The target was a DUF2023 domain-containing protein from Pseudomonadota, with the sequence: MTRPPVISYFSQYLYEYHKGVRLLFLLTMTPHEAMAVQKKLEKESVDYFIQKVSLTKVNVFFGRSACIETIRHIVTRPLVDLTPEQDFILGSLLGYDRIQQCERYLKQVKQVSNRLESVH

The starting binder was a nanobody of 116 residues: QLQLVESGGGLVQAGGSMRLSCAASGSIGLPLDGWHRQAPGKQRELVAAIGDGITSYDDSVKGRFTISRDNTKNTVYLQMNSLKVEDTAVYYCARIVFGPGGQYYWGQGTQVTVSS

Here is the predicted structure of the unmutated complex.
């Protein structure tokens, strides 16, 4: 069984990108897969940002230049460690549902408040 | 945790029609869904994909298969018309979830058998 490689859907990514349906993409992949994706993105003149996660995994962001520039400013640490505000910006750029993003943000802010109350 | 459950497979005569369903459990962002198939002795291949209202098809199924999604039911469909014996395969739905830890999920598969 061949797992669906990140490459097999690449034409669909480009189609949605050029149609303006998705403005920012984020996928986690192996460094080897990322090299292949990087070559395709460069051929298509699509901006990208690659963040190392571990020896075997990288995060590949690609999309509109303004989105990628924003990502470079806010993604300065592991994605699990983003502030609730930084997480909200990321989710908004990824096109997540706005109400769901608000609910996620409020939950994250409450969790931070609860942790501060338990540290005495 | 996202789970995908396929249904609708079975036996059909060549020239017939069949609709596959893939019910997703869980709310997620802007998914990219696809139907894949694996015929005996062959590798699994992508036959149809759907994103935010944009669809694509493998050349072997264009004009015969239609992928669709009902977001209110969180369900993806594959309408298969004018079925041929060579469409016989196990059909798998898949969903790609973009974002942190972005990954794809598979259903268990449903058998489609087209008899001559």
């Amino acid at each position: 069984m061949t797992r669906p490689p990140v490459i097999s859907y690449f034409s669909q990514y480009l189609y949605e990108y050029h149609k303006g349906v998705r403005l920012l993409f984020l996928l986690t992949m192996t460094p080897h897969e990322a090299m292949a994706v990087q070559k395709k993105l460069e051929k298509e003149s699509v901006d990208y940002f690659i963040q190392k996660v571990s020896l075997t995994k990288v995060n590949v962001f690609f999309g509109r230049s303004a989105c990628i520039e924003t990502i470079r400013h806010i993604v300065t640490r592991p994605l699990v460690d983003l502030t609730p505000e930084q997480d909200f910006i990321l989710g908004s750029l990824l096109g997540y549902d706005r109400i769901q993003q608000c609910e996620r943000y409020l939950k994250q802010v409450k969790q931070v408040s609860n942790r501060l109350e338990s540290v005495h | 945790q996202l789970q995908l459950v396929e249904s609708g497979g079975g036996l059909v005569q060549a020239g017939g029609s069949m609709r596959l369903s893939c019910a997703a459990s869980g709310s997620i962002g802007l998914p990219l869904d696809g139907w894949h198939r694996q015929a005996p002795g062959k590798q699994r291949e992508l036959v149809a994909a759907i994103g935010d209202g944009i669809t694509s098809y493998d050349d072997s199924v264009k004009g015969r298969f239609t992928i669709s999604r009902d977001n209110t039911k969180n369900t993806v469909y594959l309408q298969m018309n004018s079925l041929k014996v060579e469409d016989t395969a196990v059909y798998y739905c898949a969903r790609i979830v973009f974002g942190p830890g972005g990954q794809y999920y598979w259903g268990q598969g449903t058998q489609v058998t087209v008899s001559s």

The site combined a target helix bearing Y9, Q12, Y13, Y15 and E16, the following loop with V21 and R22, and a strand running from F25 to T28. The binder's CDR2 and adjacent framework lay against the helix, CDR1 reached both helix and loop, and CDR3 ran alongside the strand. Residues are numbered sequentially along each chain, without an antibody numbering scheme.

Each variant was compared with the parent sequence, meaning the best design at that point. All structures, and all gains, losses and neutral effects, were computed rather than measured.

The first replacement, L32→F in CDR1, was predicted to make binding far weaker. The leucine had rested against Y9, Q12 and Y13 of the target helix, whereas the variant could not be placed reliably on the target. Phenylalanine is also hydrophobic, but its wider, rigid ring may not have fitted the space beside the helix.

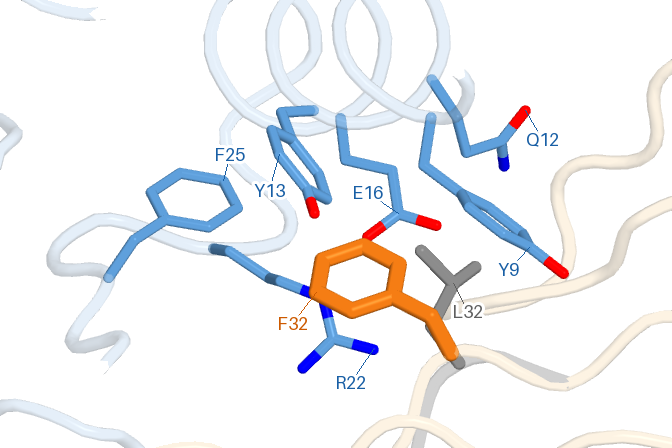
L32→F laid onto the parent's pose near target Y9, Q12 and Y13, with the old side chain in gray, the new one in orange and target residues in blue. These views use one predicted model apiece and draw its polar contacts as dashes; only those that persist from model to model count as bonds in the text.

The P31→Y variant, also in CDR1, was expected to bind far more tightly than the parent sequence. Proline and tyrosine both formed a backbone hydrogen bond to target R22, so the direct contact did not explain the gain. Elsewhere, the backbone of binder G101 gained a hydrogen bond to target T28, and binder L32 lost its contact with target Y9. Exchanging a constrained proline for an aromatic residue may have let the loops settle differently. This variant became the parent sequence.

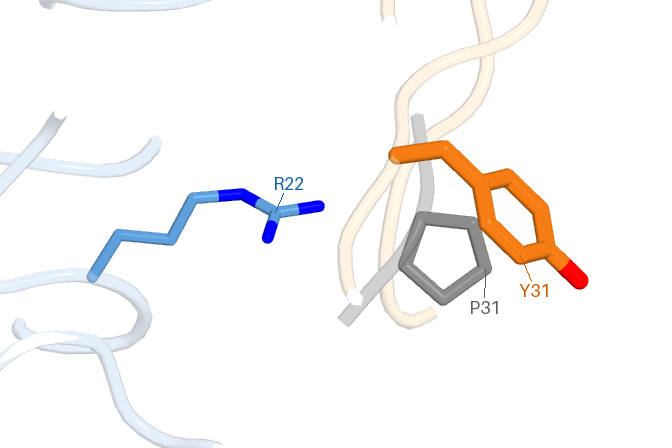
P31→Y beside target R22.

With L32→S included, the binder was predicted to fall far short of its new parent. Leucine had lain against target Q12 and Y13, and no dependable binding arrangement emerged with serine. A small polar side chain probably left that surface uncovered. Together with the phenylalanine result, this suggested a need for a nonpolar group of about leucine's size and shape.

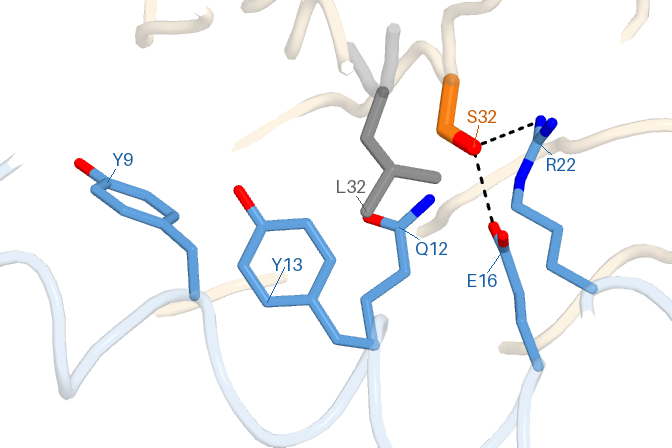
L32→S among target Y9, Q12, Y13, E16 and R22.

For S56→Y in CDR2, the prediction was much looser binding. The serine had formed a hydrogen bond to target Q12, while the variant's position on the target was uncertain. Tyrosine retains a hydroxyl group but carries it much farther from the backbone, so it probably could not reach the same partner without crowding the helix.

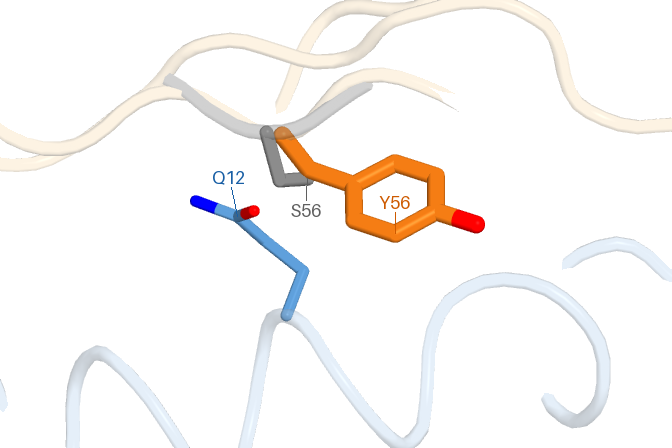
S56→Y laid onto the parent's pose, with target Q12.

The computed effect of T55→S, one position away, was essentially neutral. Both residues only grazed target Q12 and Y15, which suggested that threonine's extra methyl group contributed little. A backbone hydrogen bond between binder G102 and target T28 disappeared without evident cost. The parent sequence kept T55.

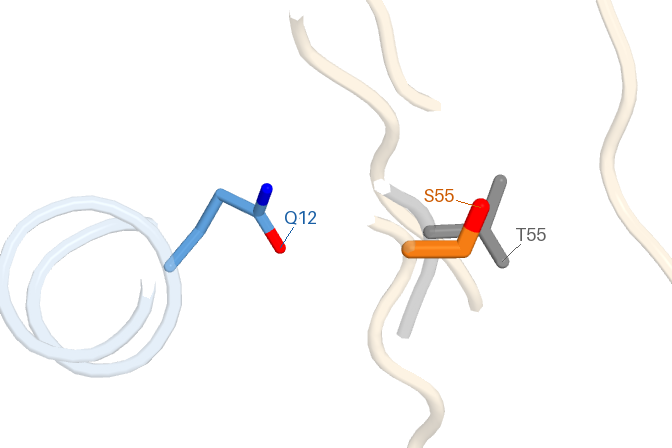
T55→S near target Q12.

With A49→L in CDR2, the modelled binder held the target far less firmly. Alanine had fitted against target Y9 and Q12, but leucine yielded no convincing complex. Where a single methyl group already reaches the partner, a longer branched side chain is liable to push the surfaces apart, and that was the likely difficulty here.

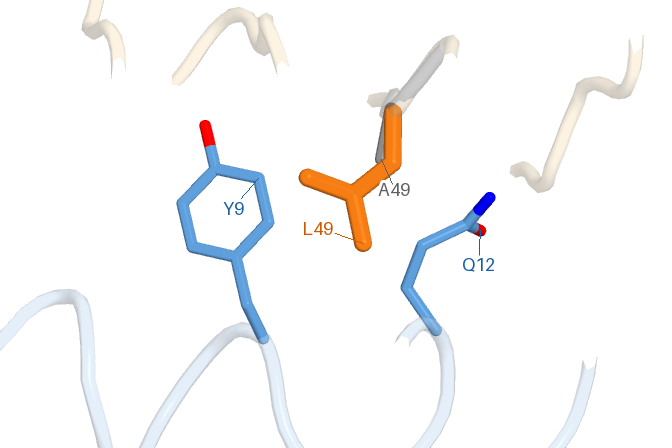
A49→L superimposed on the parent's pose, with target Y9 and Q12.

According to the prediction, I96→G in CDR3 would weaken binding greatly. Isoleucine had made contact with target P5 and Y9, and without it the binder had no well-defined placement. Glycine removes the entire side chain and makes the backbone more flexible, so both lost hydrophobic contact and a looser CDR3 could have contributed.

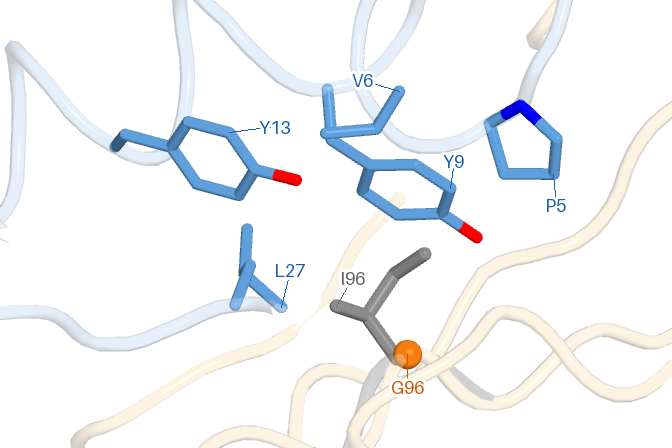
I96→G laid onto the parent's pose, with target P5, V6, Y9, Y13 and L27.

The neighboring V97→T variant was expected to bind much more weakly than the parent sequence. Valine had only brushed target L27, yet the variant could not be positioned with confidence. The contacts did not account for so large a loss. Threonine is similar in shape but has a hydroxyl in place of a methyl group, which may have disturbed nonpolar packing within the binder itself.

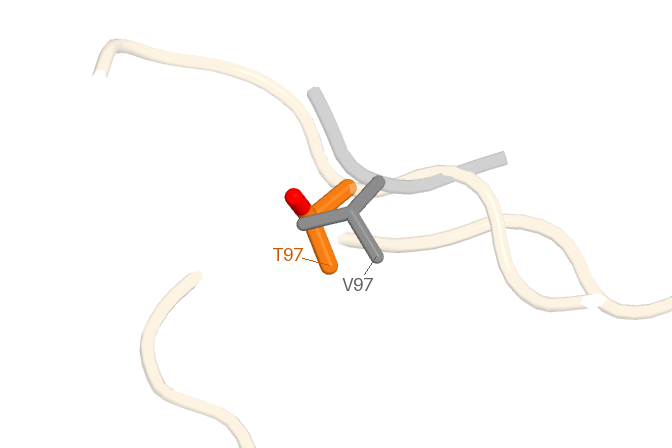
V97→T, with no target residue close enough to be drawn.

A binder carrying D52→G in CDR2 was predicted to outbind the parent sequence. Aspartate had rested against target V21, whereas glycine made only glancing contact with target E16, V21 and R22. Binder L32 regained its contact with target Y9 and binder S56 came to lie against target Y15, although the backbone bond between binder G102 and target T28 was lost. Removing a carboxylate from beside a nonpolar valine and an acidic glutamate may have helped the binder settle against the helix, as may glycine's flexibility. The parent sequence now carried both P31→Y and D52→G.

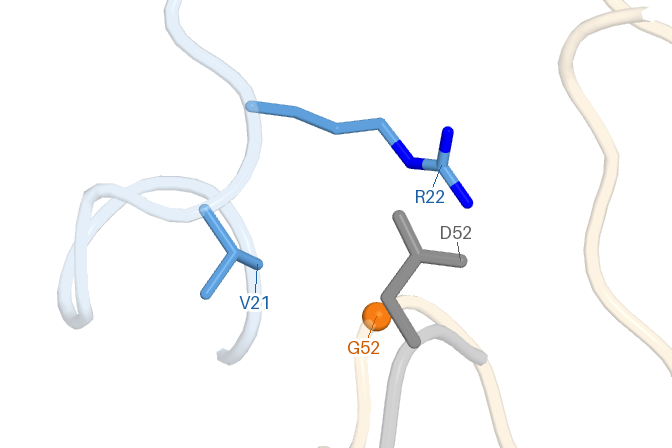
D52→G beside target V21 and R22.

For G99→L in CDR3, the computed result was far looser binding. Glycine had formed a hydrogen bond from its backbone to that of target L26, in the strand. Leucine instead touched target L79 and V80, and the binder shifted. Contacts of binder L30 with target L94 and binder S56 with target Y15 were lost, as was a hydrogen bond from the backbone of binder G34 to target Y9. The new hydrophobic contacts apparently could not repay the loss of a close approach to the strand.

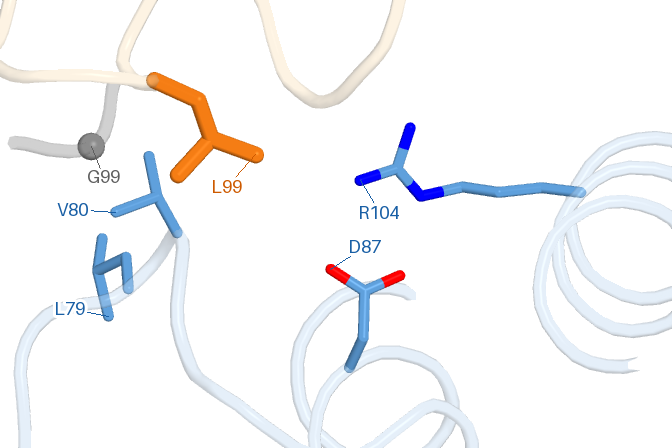
G99→L with the parent laid onto the variant's pose, showing target L79, V80, D87 and R104.

The replacement I54→L in CDR2 had no appreciable predicted effect. Leucine preserved the backbone hydrogen bond to target Q12 and the contacts with target Y15, E16 and K19. It no longer reached target V21, and binder S56 lost contact with target Y15. Either isomer seemed able to cover the tyrosine ring and the nonpolar stems of the charged side chains. The parent sequence kept I54.

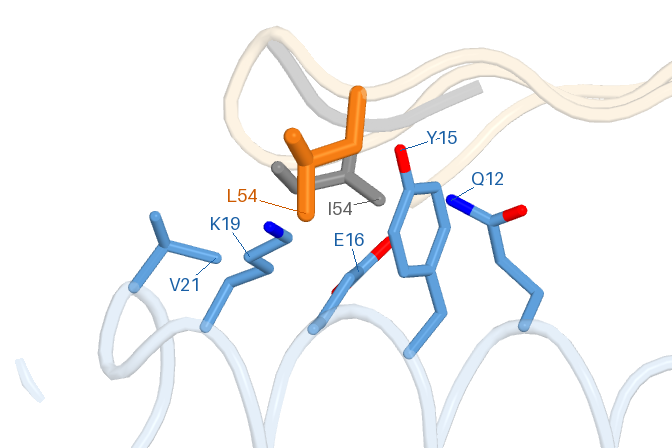
I54→L among target Q12, Y15, E16, K19 and V21.

With G29→R in CDR1, the binder was predicted to hold the target far less firmly. Glycine had only skimmed target Y96, and arginine gave no trustworthy bound structure. There was little contact to lose, so the cause more probably lay in introducing a long charged side chain, or in losing a backbone conformation that glycine permits.

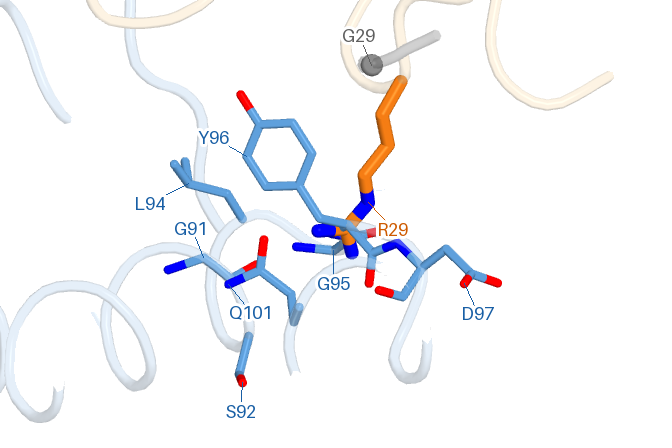
G29→R laid onto the parent's pose, near target L94, G95, Y96 and D97.

By the computed estimate, Y31→F would leave binding about the same. Phenylalanine maintained the backbone hydrogen bond to target R22, and no other contacts changed. The tyrosine hydroxyl therefore appeared dispensable, but its removal offered no advantage and Y31 was retained.

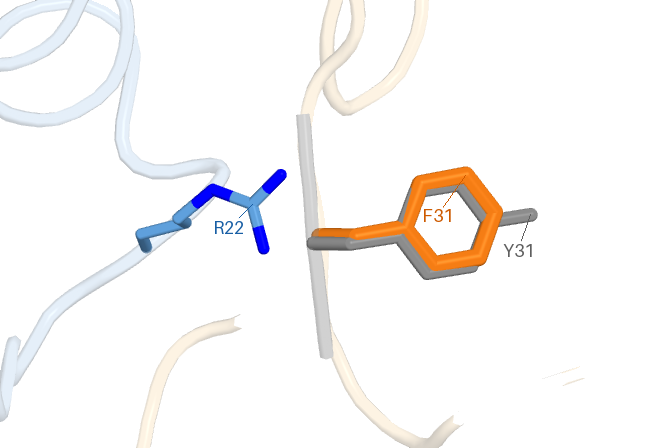
Y31→F beside target R22.

The Y31→D variant was expected to bind far more weakly than the parent sequence. Aspartate lost the backbone hydrogen bond and scarcely met target R22, and a new contact between binder Y104 and target P4 did not compensate. Placing an acid near an arginine thus produced no salt bridge. Since both aromatic residues fared much better than proline or aspartate, a ring may have helped to support this part of CDR1.

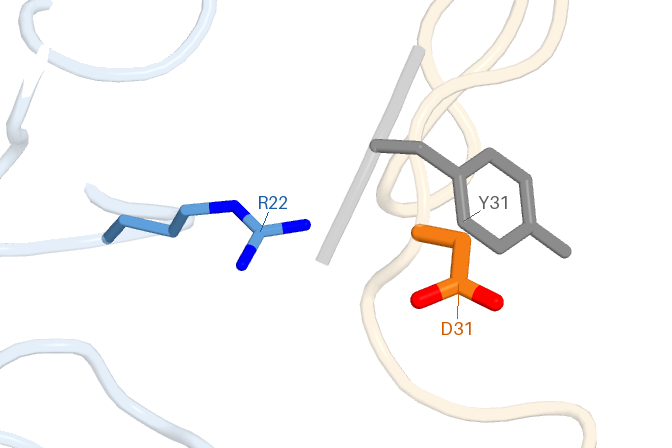
Y31→D beside target R22.

With F98→I included in CDR3, the binder was predicted to underperform the parent sequence by a wide margin. Phenylalanine had spanned target Y13, R22, F25 and L27. Isoleucine kept R22 and F25 and formed a backbone hydrogen bond to target Y96, but lost Y13 and L27. The bond from binder Y31 to target R22 and the contact of binder S56 with target Y15 also disappeared. The smaller, branched side chain seemed unable to fill the space between helix and strand as the flat ring had.

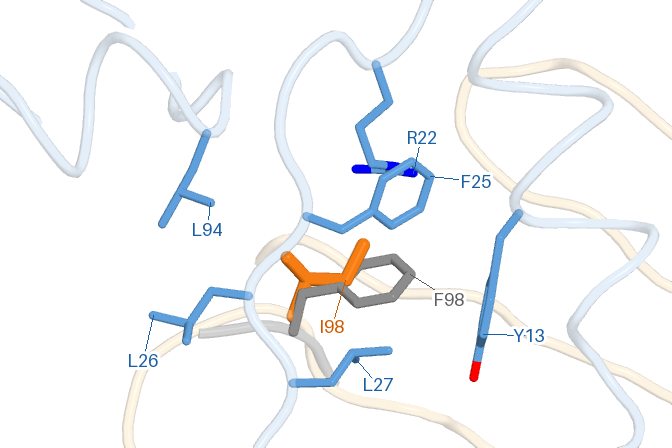
F98→I among target Y13, R22, F25, L26, L27 and L94.

The replacement I96→G, now made in the parent containing G52, was again computed to be strongly unfavorable. Isoleucine had still been resting against target P5 and Y9, and its removal once more left the binding arrangement unresolved. The change in CDR2 had evidently not reduced the need for this side chain.

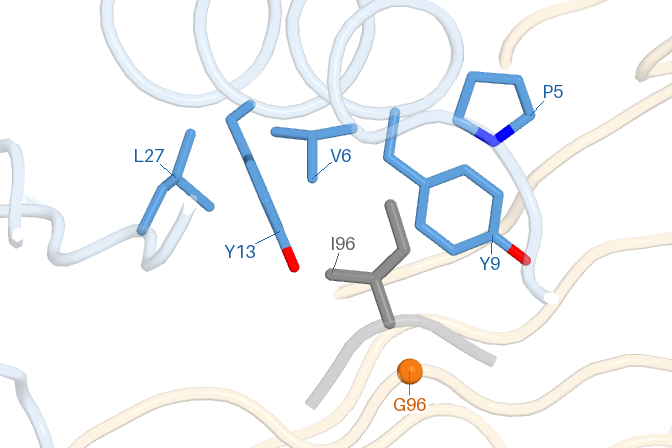
I96→G near target P5, V6, Y9, Y13 and L27.

With S56→L, the modelled hold on the target was much less firm. Serine had formed a hydrogen bond to target Q12 while touching target Y15, and no reliable complex was obtained with leucine. A leucine side chain adds bulk and cannot form that bond. As tyrosine had also fared poorly, the position appeared to suit a residue that was both small and polar.

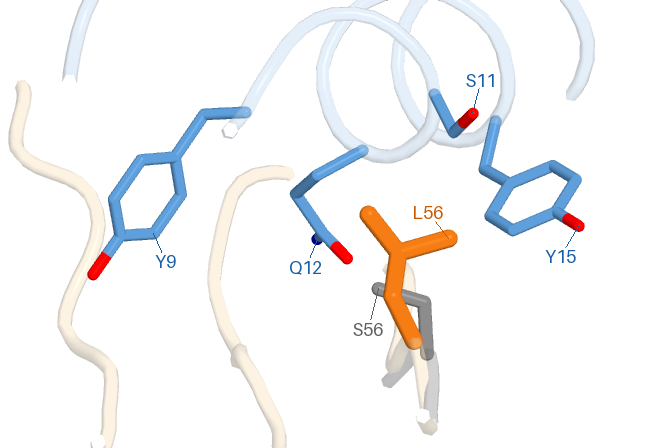
S56→L laid onto the parent's pose, with target Y9, S11, Q12 and Y15.

The best design overall carried P31→Y and D52→G. Its interface was modelled with confidence, and it was predicted to bind far better than the starting binder. Its sequence was: QLQLVESGGGLVQAGGSMRLSCAASGSIGLYLDGWHRQAPGKQRELVAAIGGGITSYDDSVKGRFTISRDNTKNTVYLQMNSLKVEDTAVYYCARIVFGPGGQYYWGQGTQVTVSS

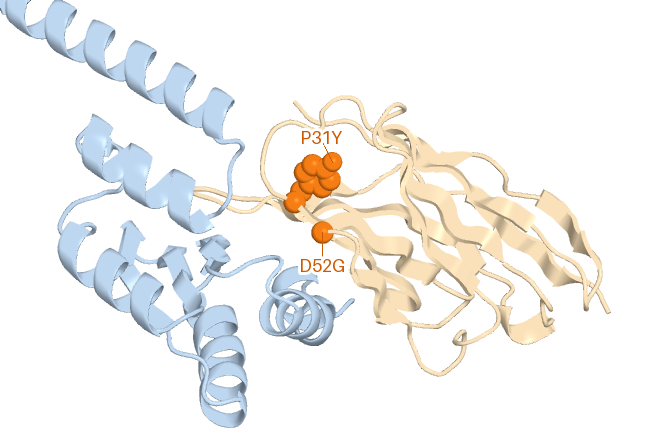
The whole final complex, with the target in pale blue, the binder in pale orange and the replacements P31→Y and D52→G as orange spheres.

Taken together, the predictions favored a binder that fitted closely around Y9 and Q12 of the target helix while pairing its CDR3 backbone with the target strand. The nonpolar positions on the binder each had a preferred size: a small alanine at 49, a medium aliphatic side chain at 32 and 96, either isoleucine or leucine at 54, and an aromatic ring at 98. Serine at 56 supplied a hydrogen bond to target Q12, and glycine at 99 allowed one to target L26. Binder H36 and L46 also met target Y9, although neither was varied. Near the target's V21 and R22, the predictions favored tyrosine or phenylalanine at binder position 31 and glycine over aspartate at 52, while position 55 accepted either threonine or serine.

The features to avoid in the binder, on these predictions, were added bulk at 29, 49, 56 and 99, a ring or a small polar group at 32, smaller side chains at 96 and 98, and proline or aspartate at 31. Light contact did not mean that a position was free to change, since binder G29 and V97 hardly touched the target and were nonetheless strongly preferred to arginine and threonine, respectively.